# Side-chain substitutions in a minibinder for a Peribacillus capsid protein

The target was a minor capsid protein from Peribacillus, or possibly one domain of it.

Target sequence: MKFNTWLIHRCTVIHQNQKVGEDDYGQDIYDDMKVENVPCRFDKLRSSRSPGDTGTDYITSYMLFLGPDSNISLDMKFQDIKDKEGNTVIPGEFIAEEVFPMYGKKKLHHFEVNLKQG

Starting binder sequence: SKFLEKVIRILIKNGVDPEVARKAAMKLFKKNPNYSDDEQIKALDAIHEYFQQQGLNFGRHFIALFDDDQ

The predicted pose of the binder on its target:
């Protein structure tokens, strides 16, 4: 199976503070640039915060897997995380907290992203 | 199949008893020499969840489960 086949979700990737033009006074105009329907895999993980926890004190971690061509960097946002049929997987907006480029034997294989809720 | 053998090997490397690993993998994947992409996705999801619950590093073993590791 190819890695992209395992990416069963889609998201909107937001590149923040991109120059999109100039105003009538020659000053730069900045806006967010969105790339829709990016193949990804969202994962929600729970772990105990303390040994012997009764299950009421969990740390929830969100992770996103993306292909090597995704150009992921810190402070990118992700939203509209959905399955291939358009059903919401998880609502809300997320920010790239940590980005891990994962290399195979010779080249970049994929990105793993630790997310925080935005 | 090569996919099933890779799954069993990863489980054993991470401390699962070899017989338990073989039984778990056969239960999840059924005896099928040609697993579909959907079956492989379900299997990878189950293994990934198991590793996360155990706090184990899935790392480069995860990459090796895909055909595009170069």
């Amino acid at each position: 199976m190819k890695f992209n086949t395992w990416l069963i979700h889609r998201c909107t990737v937001i590149h923040q503070n991109q120059k999109v033009g100039e105003d009538d006074y020659g000053q730069d105009i900045y806006d967010d640039m969105k790339v829709e329907n990016v193949p990804c895999r969202f994962d929600k993980l729970r772990s105990s915060r303390s040994p012997g926890d009764t299950g009421t004190d969990y740390i929830t971690s969100y992770m996103l897997f993306l292909g090597p061509d995704s150009n992921i960097s810190l402070d990118m946002k992700f939203q509209d995380i959905k399955d291939k049929e358009g059903n919401t997987v998880i609502p809300g907006e997320f920010i790239a907290e940590e980005v891990f480029p994962m290399y195979g034997k010779k080249k970049l294989h994929h990105f793993e992203v630790n997310l925080k809720q935005g | 199949s090569k996919f099933l053998e890779k799954v069993i090997r990863i489980l054993i490397k991470n401390g699962v008893d070899p017989e338990v690993a073989r039984k778990a993998a056969m239960k999840l994947f059924k005896k099928n020499p040609n697993y579909s992409d959907d079956e492989q996705i379900k299997a990878l999801d189950a293994i990934h969840e198991y590793f996360q619950q155990q706090g184990l590093n899935f790392g480069r073993h995860f990459i090796a489960l895909f055909d595009d590791d170069q």

All structures and binding changes described here were computational predictions, not experimental observations.

## The loop before helix 3

Round 1 made N32Y/Y35D in a binder loop. The starting design could not be placed reliably on the target, so the old residues' contacts were unknown. The variant was predicted to bind better and became the incumbent. It now had a defined binding position, yet neither Y32 nor D35 touched the target consistently. Any benefit may have been indirect, perhaps through the loop's shape, and could not be assigned to either substitution.

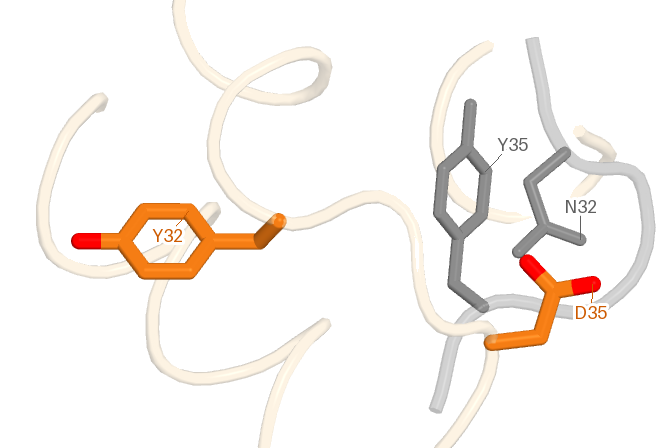
N32Y/Y35D with the old binder laid onto the new pose and no target residue close enough to draw; close-ups show old side chains in gray, new ones in orange and target residues in blue. These views use one predicted model apiece and draw its polar contacts as dashes; the text counts only contacts that most of the models share.

## Helices 3 and 4 and their adjoining loops

Round 2 tried D45Q in helix 3, where the aspartate formed a salt bridge with target R41. Predicted affinity was essentially unchanged, and the incumbent stayed. Q45 hydrogen-bonded to R41 and lay against target I8, while binder N57 lost its hydrogen bond to the target R46 backbone. A neutral polar group could apparently stand in for the charge.

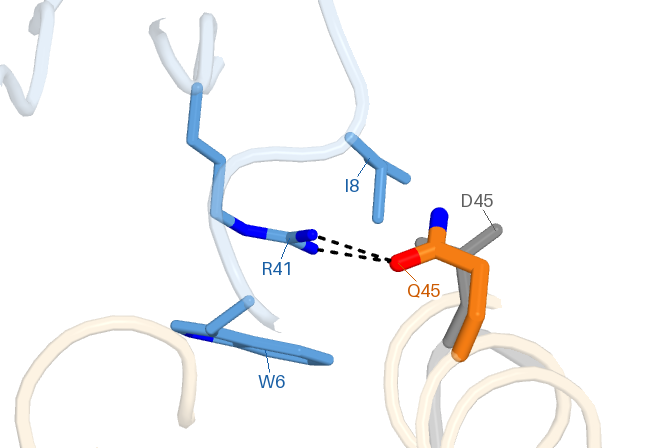
D45Q beside target W6, I8 and R41.

Round 3 combined F62Y/I63L in helix 4. F62 grazed target W6, and I63 sat against target F3, F65 and H110. The pair was predicted to impair binding and was dropped. No reliable placement emerged. An added hydroxyl or leucine's different branching might have fitted this largely aromatic patch poorly, but the two effects could not be separated.

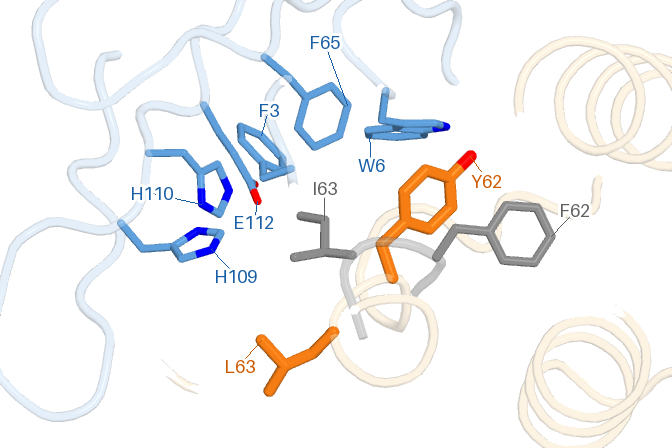
F62Y/I63L laid onto the earlier pose, near target F3, W6, F65 and H110.

In round 4, the substitutions were H48K/N57D. Binder H48 hydrogen-bonded to target D43, while the loop residue N57 touched target L45 and hydrogen-bonded to the R46 backbone. The predicted effect was neutral, so neither was kept. K48 formed a salt bridge with D43 and reached target W6, whereas D57 had no lasting contact. Gains and losses, including several elsewhere in the interface, may have cancelled.

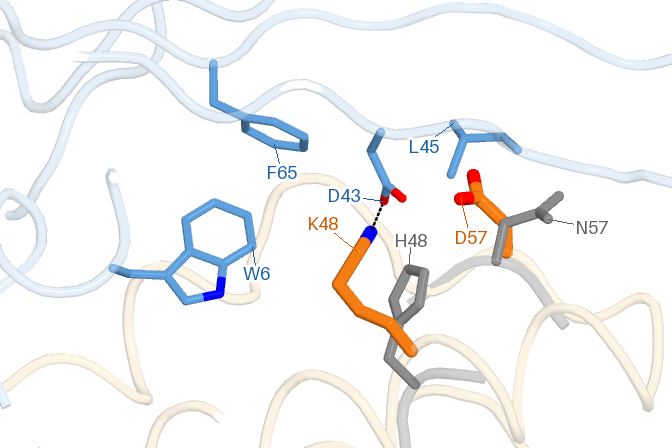
H48K/N57D with the old binder laid onto the new pose, near target W6, D43, L45 and F65.

## Helix 4 and the C-terminal tail

Round 5 lengthened an acidic residue in the binder's tail with D69E. The aspartate only brushed target G104, K105 and H109. The variant was predicted to bind about as well as the incumbent and was set aside. E69 rested against H109, but this peripheral contact seemed to add little.

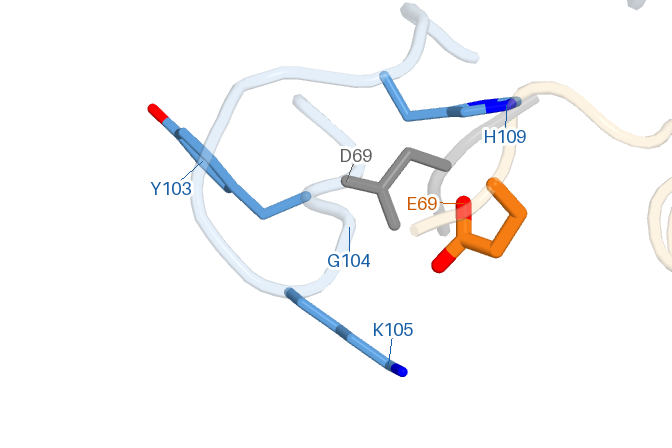
D69E near target Y103, G104, K105 and H109.

Round 6 introduced R60Q/F66Y. Binder R60 lay against target F65 and formed a salt bridge with E112, while binder F66 nestled among target M1, K2, F3 and W6. Predicted affinity decreased, and the incumbent stood. The variant's position on the target was uncertain. Glutamine removed the charge that paired with E112, and tyrosine brought a hydroxyl to a mostly nonpolar site; either could have been responsible.

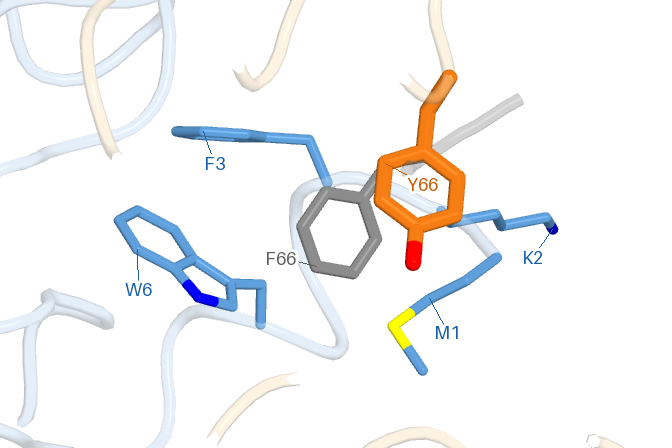
F66Y among target M1, K2, F3 and W6.

Round 7 tested H48I/D67Y. Besides the bond from binder H48 to target D43, this involved binder D67, which hydrogen-bonded to the backbone of target M1, partly through its own backbone. The variant was predicted to bind worse and was discarded. It could not be docked with confidence. Isoleucine's side chain cannot hydrogen-bond, and a bulky tyrosine might have disturbed the tail's pairing with M1, though neither explanation was tested alone.

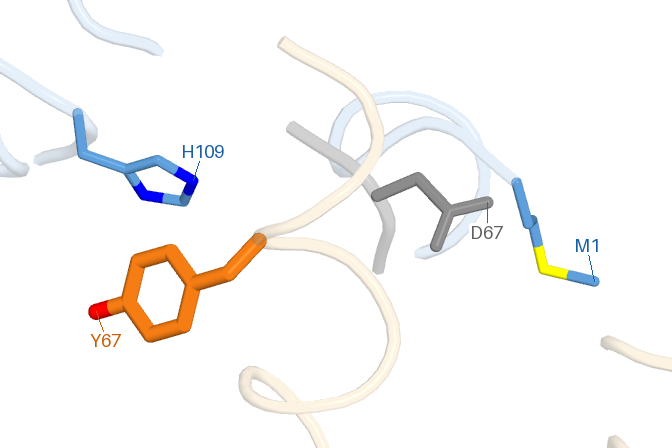
D67Y laid onto the earlier pose, near target M1 and H109.

Round 8 paired Q54M/F66I. Binder Q54 had marginal contact with target Y58, whereas F66 was surrounded by target M1, K2, F3 and W6. Predicted affinity decreased sharply, and the pair was rejected. Again the model gave no dependable complex. F66 was the likelier source because it had more to lose, and isoleucine lacks its broad, flat ring. Like round 6, this suggested a preference for phenylalanine without isolating it.

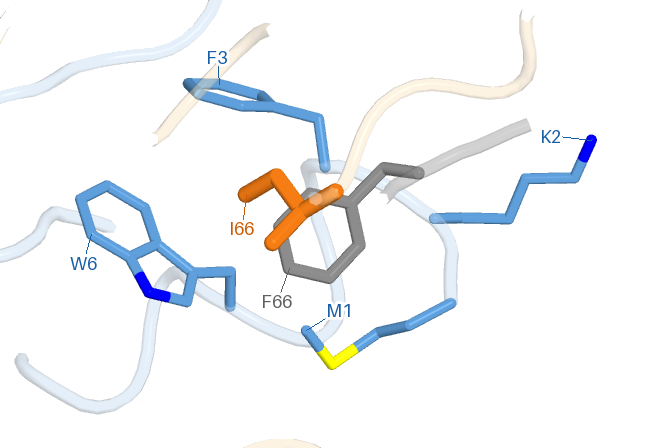
F66I among target M1, K2, F3 and W6.

Round 9 made I63V alone, removing one carbon from the binder side chain that met target F3, F65 and H110. This was predicted to improve binding, and the variant became the incumbent. V63 kept the same partners, and binder R60 gained a hydrogen bond to target N114. The smaller residue may have let helix 4 settle more comfortably. A snug site would also fit the result with leucine in round 3.

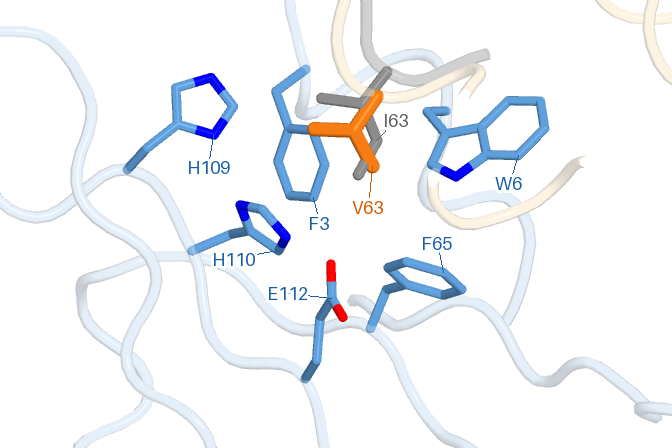
I63V near target F3, W6, F65 and H110.

## Across the target's strands and first helix

Round 10 placed proline in the loop before helix 4 with N57P. The asparagine had touched target L45 and hydrogen-bonded to the R46 backbone. The predicted effect was negative, so N57 stayed. P57 made no sustained contact, the binder shifted, and its Q52 lost a hydrogen bond to the target K44 backbone. Because N57's contacts had also vanished in round 4 without a net penalty, proline's constraint on the loop may have mattered as well.

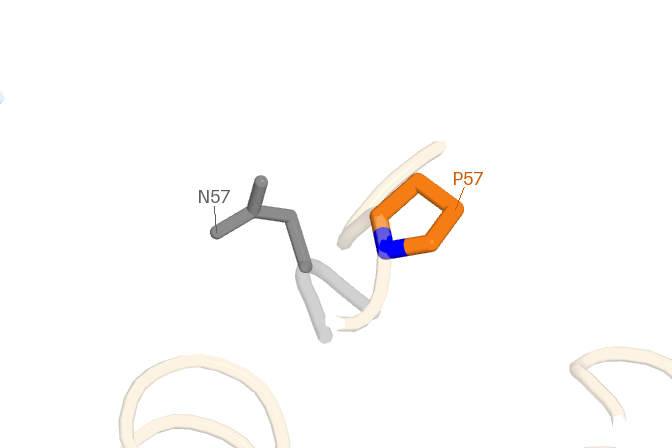
N57P with the old binder laid onto the new pose and no target residue close enough to draw.

Round 11 brought D37E/F62L. Binder D37 lay against target M1, and F62 against target W6. The variant was predicted to bind worse and was not retained. E37 only skimmed target T5, while L62 touched target W6, F65 and H110. The binder moved, and its Q52 and N57 lost their hydrogen bonds to the target backbone at K44 and R46. The leucine's wider contacts apparently did not offset this, although either substitution could have caused the movement.

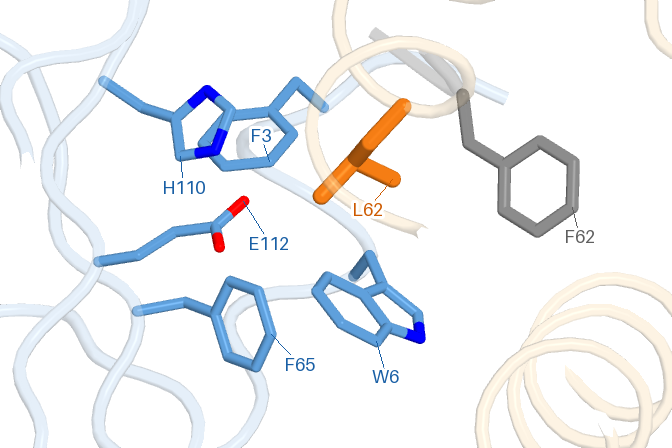
F62L with the old binder laid onto the new pose, near target F3, W6, F65 and H110.

Round 12 combined H48I/N57D, replacing the binder residues that hydrogen-bonded to target D43 and the R46 backbone. The pair was predicted to impair binding, leaving the incumbent in place. No trustworthy complex was obtained. N57D had been tolerated alongside K48, whereas both variants containing I48 fared worse. That pointed to a need for polarity at position 48, though the accompanying substitutions left room for doubt.

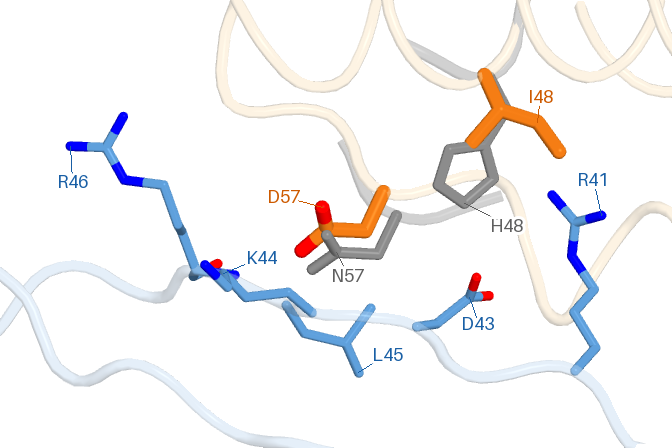
H48I/N57D beside target R41, D43, K44, L45 and R46.

Round 13 reversed a charge with R60D. The binder's arginine lay along target M63, F65 and E112, forming a salt bridge with E112 and a hydrogen bond to N114. Predicted affinity decreased, and R60 was retained. D60 had only a glancing contact with target M102, and the binder shifted. Aspartate was probably too short for the old contacts and liable to repulsion by E112. Glutamine in round 6 had also lacked arginine's reach and positive charge.

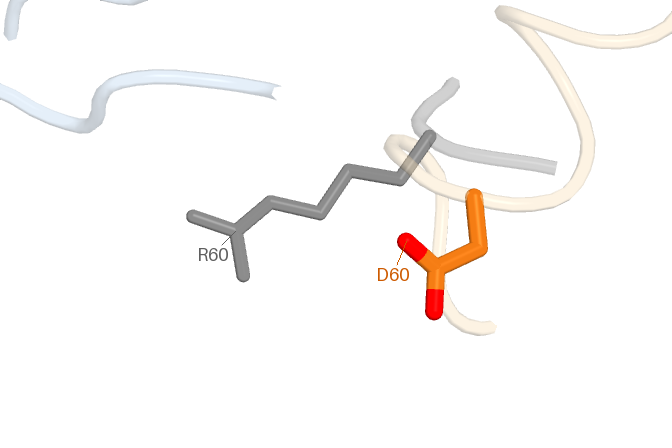
R60D with the old binder laid onto the new pose and no target residue close enough to draw.

## Helices 1, 2 and 4

Round 14 introduced K27E/G59V. Binder K27, in helix 2, had no regular contact with the target, and G59, in helix 4, came just within reach of target W6, D43 and F65. The variant was predicted to bind far better and took over as the incumbent. E27 remained out of contact, but V59 fitted against all of the glycine's neighbors. Binder I41 also reached target I8, and H48 exchanged its bond to target D43 for one to the K44 backbone. Valine plausibly filled a gap left by glycine, although a contribution from K27E could not be excluded.

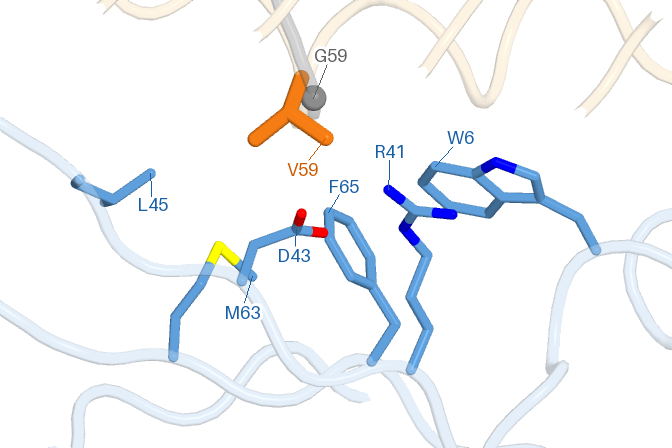
G59V among target W6, D43, L45 and F65.

Round 15 made K2L in the binder's first helix, where the lysine had no persistent target contact. Predicted affinity held level, and the substitution was not adopted. L2 did not engage the target either, so its added hydrophobicity presumably had nothing there to act on.

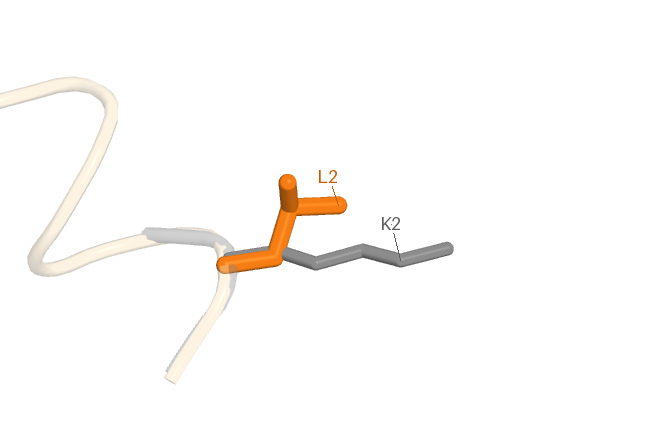
Binder K2L, with no target residue close enough to draw.

Round 16 tried L56M/F62K. Binder L56 lightly touched target R46, and F62 rested on target W6. The predicted effect was strongly negative, and the incumbent remained. Neither new residue held a contact. Binder V59 also lost target W6, and N57 lost its contact with target L45 and its hydrogen bond to S47. A charged lysine was probably a poor replacement for a ring beside tryptophan, though L56M might have unsettled the neighboring loop.

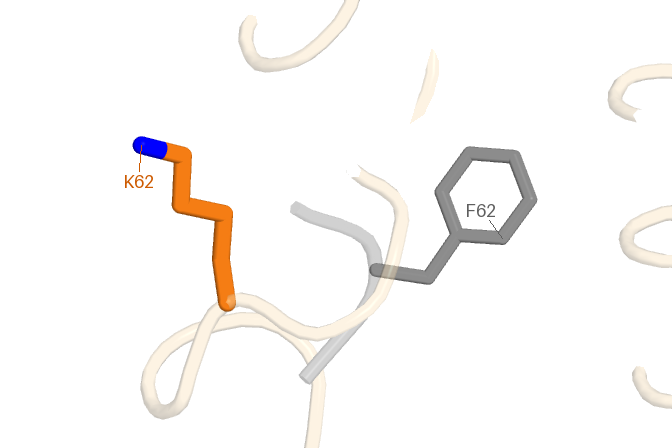
F62K with the old binder laid onto the new pose and no target residue close enough to draw.

## The whole interface

The best design came from round 14 and carried K27E/N32Y/Y35D/G59V/I63V. It was predicted to bind far better than the start, with a confidently modelled interface.

Final binder sequence: SKFLEKVIRILIKNGVDPEVARKAAMELFKKYPNDSDDEQIKALDAIHEYFQQQGLNFVRHFVALFDDDQ

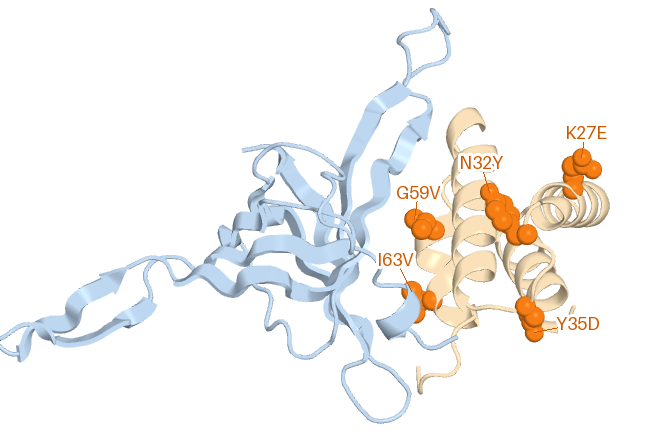
The final complex, with the target in pale blue, the binder in pale orange and side chains that differ from the start as orange spheres.

The predictions favored a hydrophobic core against target F3, W6 and F65, built from compact valines at binder positions 59 and 63 and phenylalanines at 62 and 66. Binder I41 extended this surface to target I8. Every variant that replaced either phenylalanine was predicted to bind worse, although each carried a second substitution.

Around that core, they favored a long, positive residue at binder position 60 for target E112 and N114, and polar residues at 45 and 48 facing target R41, D43 and K44. Binder Q52 and N57 hydrogen-bonded along target K44 to S47, while D67, D68 and Q70 secured the tail to the target backbone at M1, F3 and K105.

The clearest things to avoid, according to the predictions, were aspartate at binder position 60 and proline at 57. Paired substitutions also argued, less firmly, against isoleucine at 48, leucine at 63, tyrosine at 67 and especially lysine at 62 or isoleucine at 66.